Our target is ThiS, a small bacterial sulfur carrier in thiamine biosynthesis. The site spans several strands and nearby loops, where a largely hydrophobic patch lies beside a glutamate.

Here is the target: MSVRIRVNGREEDLAAPTVAALLAERGIAAGTRGVAVALNGAVLPSRRWDETPLSAGDALEIIRPVQGG

And here is our starting minibinder, 87 residues long: SVRVTARYRLEGRRIVANAVYYREGEPPRLHHVEITISADDARAHRSKDAEVRAALRERLATRIALGIHLDGAGDVNPADITLTDLN

Predicted structure:
């Protein structure tokens, strides 16, 4: 059974070892402006994305800017 | 010190919130936040399911804190955000 996490309220199979790797799969590189991430209710600054592992049951909230804004 | 208050309501499958961020010595700032939820979660929230309600409130507080962080206004602990349900 795959490890499960929640991303923006949706349950997903965890396929990435870190927050940075998960974001990269979604086309979000480290240092991307206008993107903010929270892990388990705590804002995670972008400098910490690549060192932050993901575990079963984690809740991740990702916000990014709307195009054209 | 910093205070954040938000009033929210569930409209169909959307949680719509208007948050006000207060920092001493500065004018208040306004943040609008919307979250779309599943039909099942919406029904449970309307039925006052405590577990679903608490989880949705936690998600909303987190999204408000993220918006404030992106605006450069500061870092706010989601647990310190006062949420008022308008439903």
């Amino acid at each position: 059974m795959s490890v499960r996490i929640r991303v923006n309220g949706r349950e997903e199979d965890l396929a990435a070892p870190t927050v940075a790797a998960l974001l990269a799969e979604r086309g979000i590189a480290a240092g991307t402006r206008g993107v903010a991430v929270a892990l388990n209710g705590a804002v995670l600054p972008s400098r910490r994305w690549d060192e932050t592992p993901l575990s079963a049951g984690d809740a991740l909230e990702i916000i990014r800017p709307v195009q054209g804004g | 010190s910093v205070r954040v208050t938000a009033r929210y309501r569930l409209e169909g499958r959307r949680i719509v919130a208007n948050a006000v961020y207060y920092r001493e010595g500065e004018p208040p700032r306004l943040h609008h936040v919307e979250i779309t939820i599943s039909a099942d979660d919406a029904r449970a929230h309307r039925s006052k399911d405590a577990e679903v309600r608490a989880a949705l409130r936690e998600r909303l507080a987190t999204r408000i804190a993220l918006g404030i962080h992106l605006d450069g206004a500061g870092d706010v602990n989601p647990a310190d955000i006062t949420l008022t349900d308008l439903n």

Every structure and effect we discuss is a model's prediction, untested by experiment.

## Mutant 1: R63L

We begin in the binder's second helix, where R63 forms a salt bridge with target E61 and rests against target I63. Of the two, the parent sequence and R63L, the better predicted binder is the mutant. Leucine keeps only a packing contact with E61. Perhaps, in these surroundings, the salt bridge does not repay the cost of stripping water from its charges. We carry R63L forward.

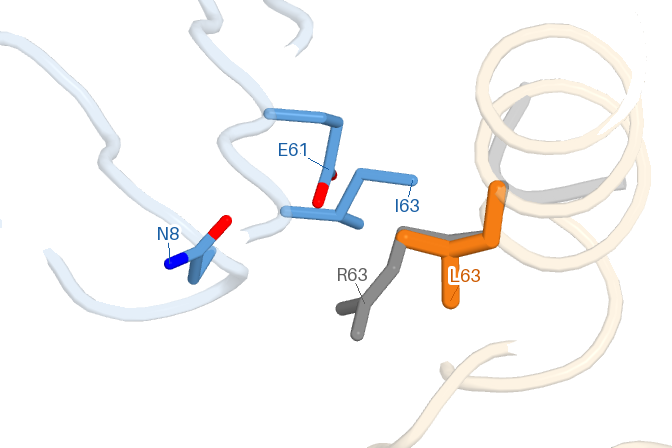
R63L, with the old side chain gray, the new one orange, and target N8, E61 and I63 blue. Throughout, dashed lines are the polar contacts of just the one model drawn; the text goes by what most predictions agree on, which may be fewer bonds.

## Mutant 2: I35M and H69D

Binder I35, in the third strand, touches target I63, while H69, in the second helix, touches target V43. Assuming the binder acquires both mutations, we expect a far less stable complex. No reliable binding arrangement emerges. A carboxylate may be unwelcome beside valine, but either mutation could be responsible.

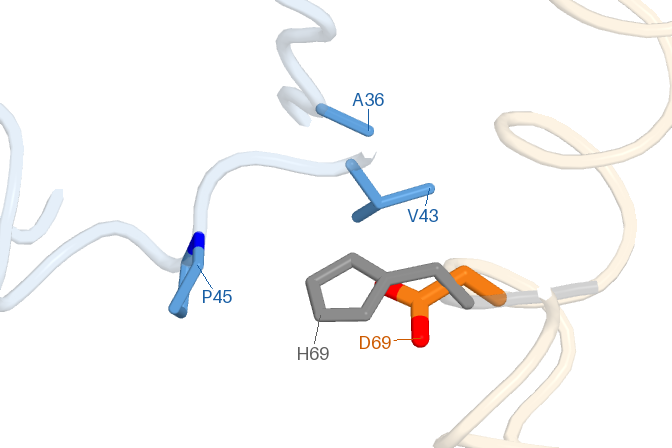
H69D beside target A36, V43 and P45.

## Mutant 3: H69E and L70N

Binder H69 meets target V43, and its helix neighbour L70 covers target G34, A36 and I63. In silico, H69E with L70N should sharply lower affinity. The binder cannot be placed with confidence. Both new side chains favour water, so together they plausibly suit this nonpolar surface poorly.

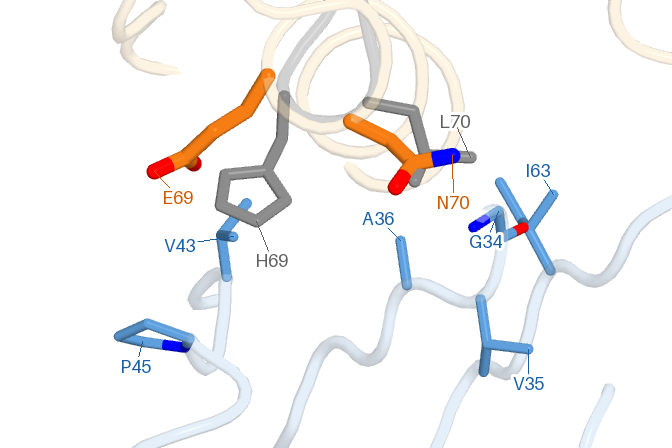
H69E and L70N with target G34, A36, V43 and I63.

## Mutant 4: L66A and V76F

From the binder's helix, L66 reaches target A36, V37, A38, V43, E61 and I63, whereas loop residue V76 only grazes target V43. With both mutations, the modelled interaction is strongly disfavoured, and we get no dependable structure. Alanine probably leaves a hollow at the centre of the interface, though the bulky phenylalanine may also interfere.

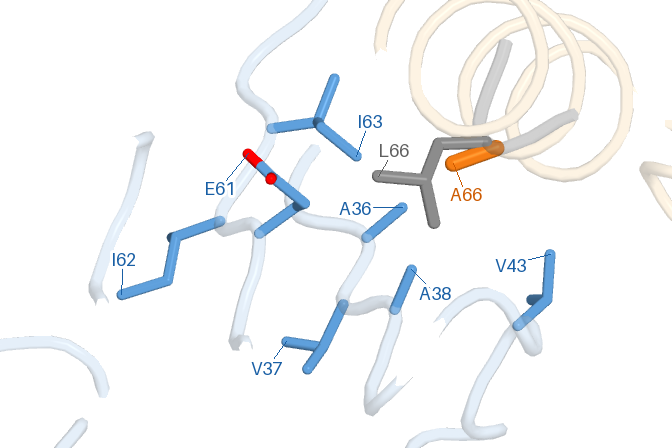
L66A among target A36, V37, A38, V43, E61 and I63.

## Mutant 5: T36D

In the binder's third strand, T36 lies against target V66. The complex bearing T36D is predicted to be tighter than with the parent sequence. Aspartate keeps that contact, and binder L63 now reaches target I63. A small shift in seating may help, since the local contact offers no explanation. T36D joins the parent sequence.

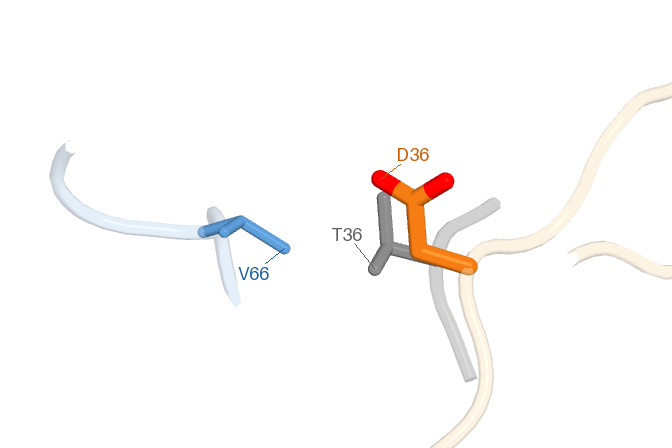
T36D next to target V66.

## Mutant 6: I35H and D36E

On that same strand, I35 contacts target I63 and D36 contacts target V66. Between this double mutant and the parent sequence, the parent is predicted to bind far better. Histidine still meets I63, but glutamate finds no steady partner. Binder D40 also loses its salt bridge to target R10, and binder L63 leaves target I63, suggesting a disturbance that spreads beyond the mutated pair.

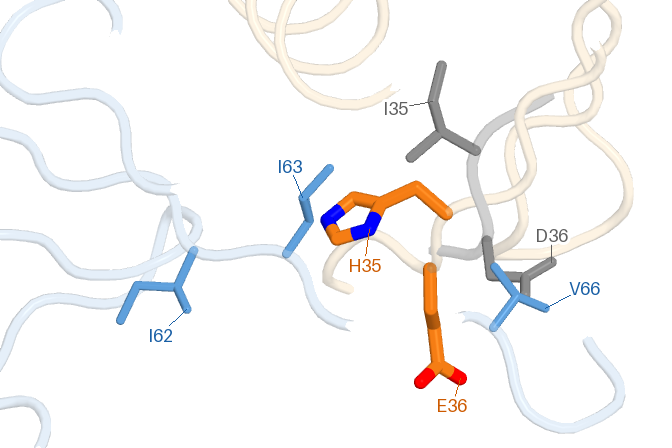
I35H and D36E with target I62, I63 and V66.

## Mutant 7: D75I

D75 sits in a binder loop and has no lasting contact with the target. If the binder acquires D75I, we expect a more stable complex. Isoleucine settles against target V43 and P45, although binder L63 loses touch with target I63. Trading a charge for a branched hydrocarbon probably extends the hydrophobic interface. We keep D75I.

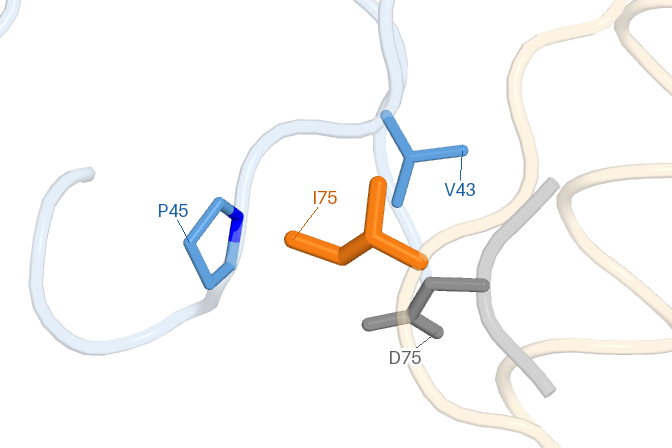
D75I beside target V43 and P45.

## Mutant 8: R14E

R14, in the binder's second strand, leans on target V66. By computation, R14E should lower affinity. Glutamate merely brushes V66, and binder R59 stops packing against target N8, while binder L70 picks up target P65. Arginine's longer hydrocarbon stem may simply cover the valine better.

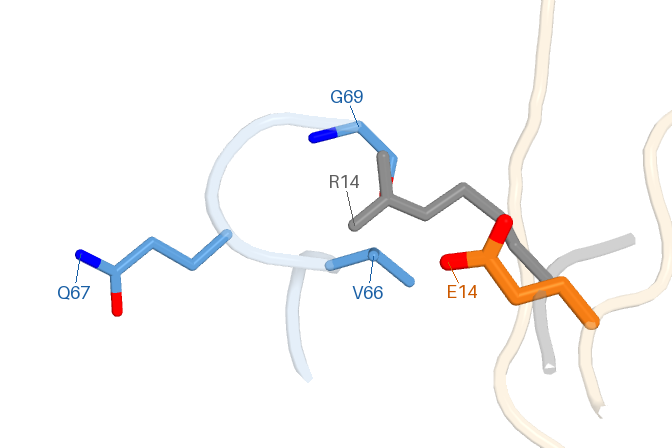
R14E with target V66, Q67 and G69.

## Mutant 9: A65E

Back in the binder's second helix, A65 makes only glancing contact with target V43. Under A65E, the predicted interaction is heavily disfavoured. Glutamate does press against V43, but packing is lost between binder I75 and target P45, and between binder R59 and target N8. The likely lesson is that an added contact can be costly when it puts a charge against a nonpolar group.

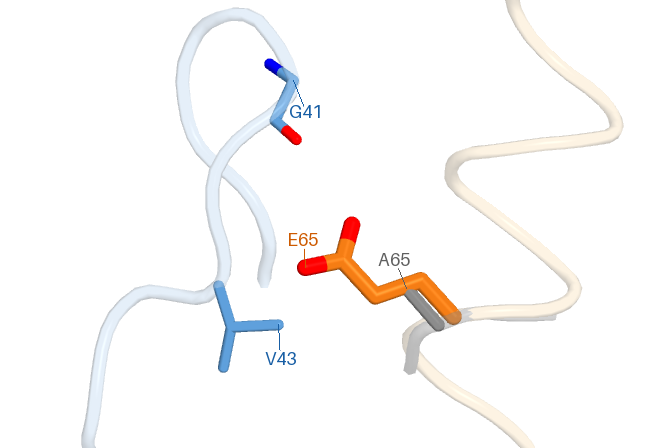
A65E near target G41 and V43.

## Mutant 10: I75Y

The binder's loop residue I75 spans target V43 and P45. The modelled complex bearing I75Y is much looser than with the parent sequence. Tyrosine holds V43 but misses P45, and the salt bridge from binder D40 to target R10 disappears. A large, flat ring seems to fit here less well than a compact aliphatic group.

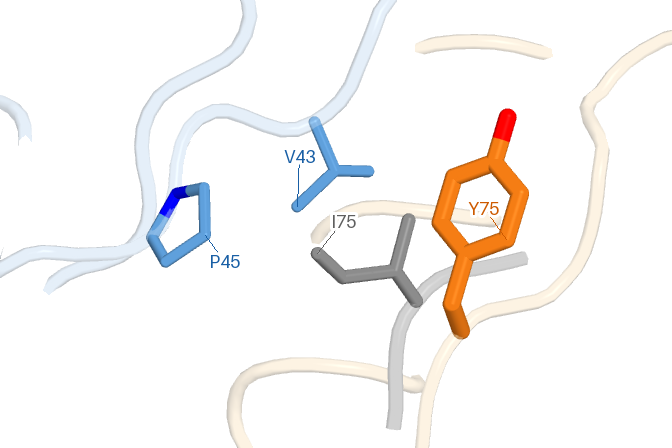
I75Y beside target V43 and P45.

## Mutant 11: R59K and V76M

R59, in the binder's helix, hydrogen-bonds to the backbone of target N8, lies against N8 and G9, and pairs with target E61. Binder V76 skims target V43. Of the parent sequence and this mutant, the parent is by far the better predicted binder. The mutant yields no trustworthy placement. Losing arginine's polar network is a plausible cause, but this pair cannot separate that from the methionine's effect.

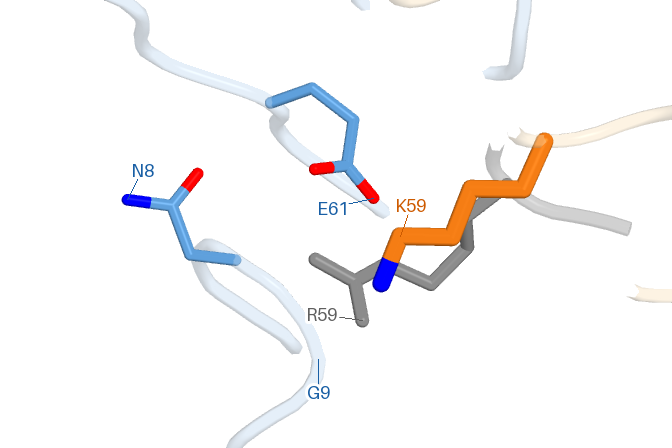
R59K with target N8, G9 and E61.

## Mutant 12: I35L and D36R

We return to the binder's third strand, with I35 on target I63 and D36 on target V66. Given both mutations, the complex is expected to be much less stable. Neither new residue keeps a steady target contact, and binder D40 loses its salt bridge to target R10. Leucine suits strands less well than isoleucine, and arginine reverses the charge, so either might unsettle this edge.

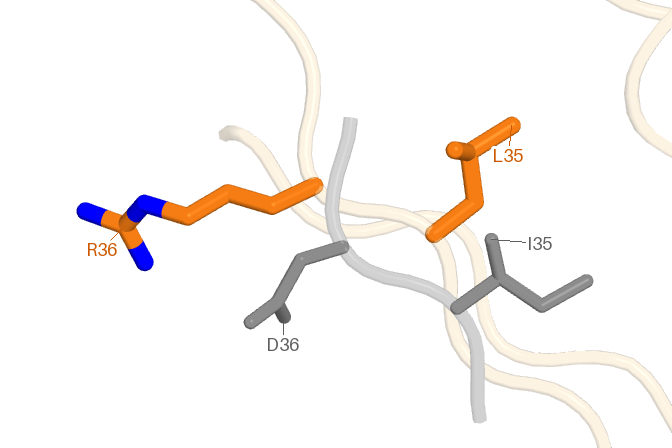
I35L and D36R, with the old binder laid onto the new pose and no target residue near enough to draw.

## Mutant 13: E34K

E34, also in the binder's third strand, scarcely reaches target V66. In silico, E34K should leave affinity about where it is. Lysine packs more fully against V66, yet neither that nor the reversed charge seems to matter, perhaps because the tip stays in water. The parent sequence keeps E34.

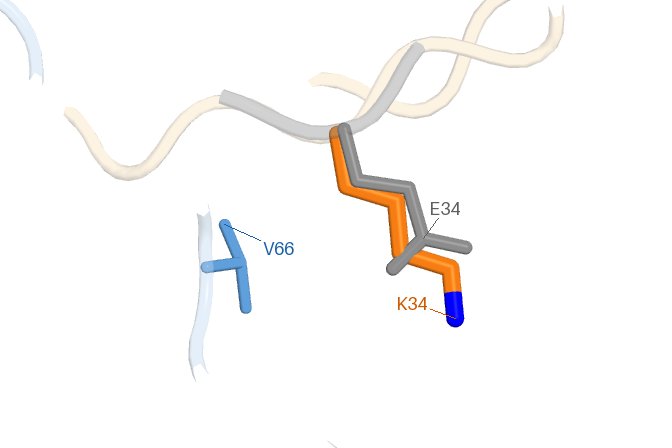
E34K next to target V66.

## Mutant 14: R59K

Now we take R59K alone, replacing the binder arginine that engages target N8, G9 and E61. With this mutation, the computed interaction is strongly disfavoured. Lysine only grazes those residues, forming neither the hydrogen bond nor the salt bridge. Binder I35, D40 and T62 also lose their respective contacts with target I63, R10 and E61. So positive charge is not enough: arginine's reach and branched hydrogen-bonding head probably hold the binder in register.

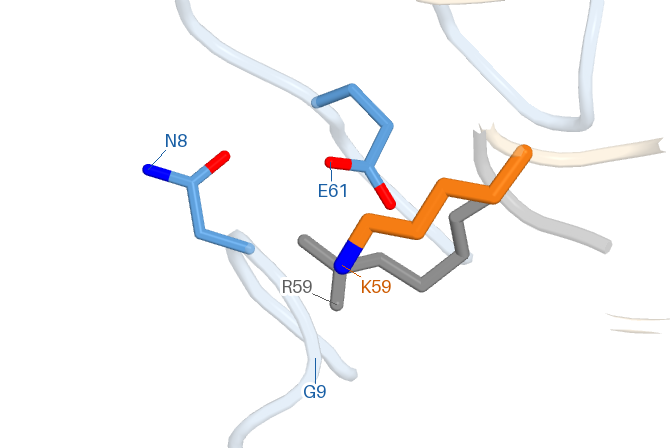
R59K alone, with target N8, G9 and E61.

## Mutant 15: T62I and L63R

In the binder's helix, T62 and L63 both rest on target E61. The complex bearing T62I and L63R is predicted to be tighter than with the parent sequence. Binder I62 touches target G41 as well as E61. Binder R63 regains its salt bridge to E61 and its contact with target I63, and adds hydrogen bonds to target N8 and the backbone of target I62.

Recall that replacing this arginine helped earlier, when it lacked those hydrogen bonds. Its new surroundings may position it better, though we cannot divide the credit between the two mutations. We carry both forward.

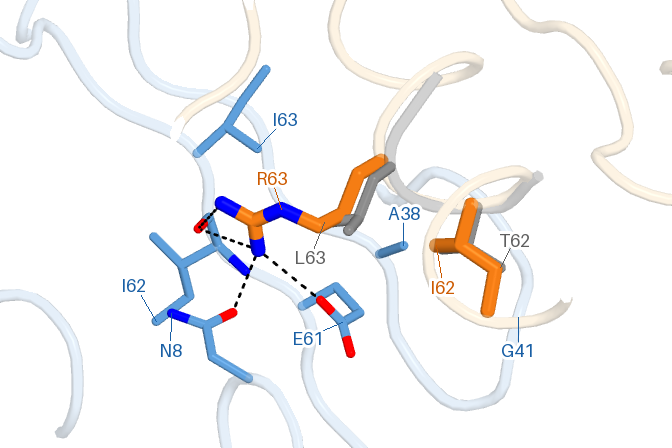
T62I and L63R with target N8, G41, E61, I62 and I63.

## Mutant 16: L70M

Further along the binder's helix, L70 covers target G34, V35, A36 and I63. Comparing L70M with the parent sequence, the better predicted binder is the parent. Methionine keeps those contacts and adds target P65, but binder P78 comes away from target G41. Its flexible chain may fit less snugly than leucine's branched one.

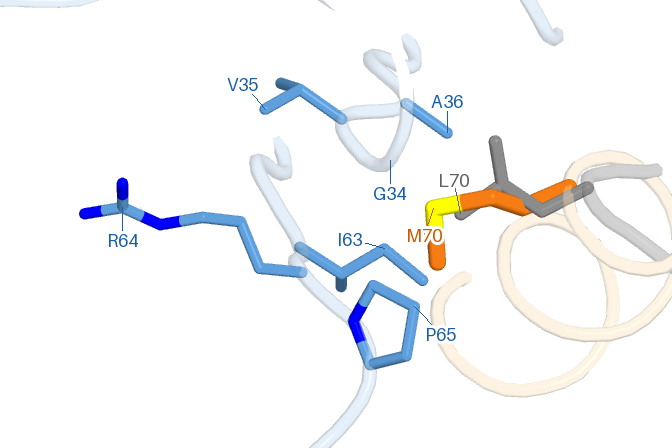
L70M with target G34, V35, A36, I63 and P65.

## What ThiS wants from a binder

The best design overall is mutant 15, predicted to bind far better than the start. It carries T36D, T62I and D75I, with arginine back at position 63.

Here is its sequence: SVRVTARYRLEGRRIVANAVYYREGEPPRLHHVEIDISADDARAHRSKDAEVRAALRERLAIRIALGIHLDGAGIVNPADITLTDLN

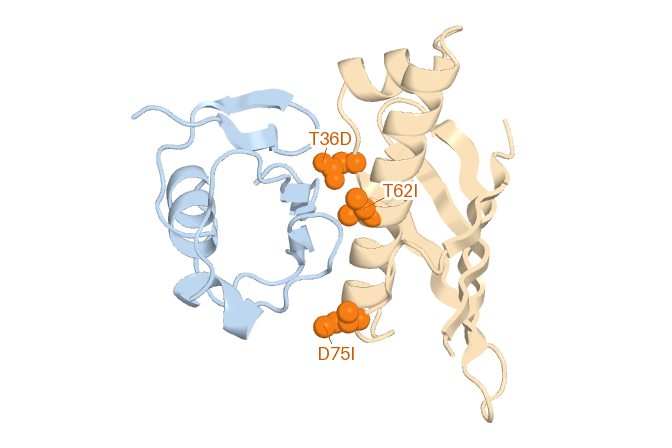
The final complex, with the target pale blue, the binder pale orange, and side chains that differ from the start as orange spheres.

The predictions favour a helix that lays aliphatic side chains across the target's hydrophobic patch. Binder L66 sits at the centre, with L70 beside it and H69 against target V43. Binder I62 reaches target G41, and a compact I75 extends the cover over target V43 and P45. At the polar end, they favour arginines at binder positions 59 and 63, pairing with target E61 and hydrogen-bonding to the target backbone, although the value of R63 seems to depend on its setting. Along the binder's strands, they favour I35 against target I63, and R14 and D36 against target V66, while position 34 tolerates either charge.

They argue against lysine at binder position 59, glutamate at 14 or 65, tyrosine at 75 and methionine at 70. On the less certain evidence of paired mutations, they also discourage shrinking L66, putting acids at 69 or asparagine at 70, and disturbing I35 and D36 together. Across the site, the shape and chemistry of a contact appear to matter more than simply touching more of the target.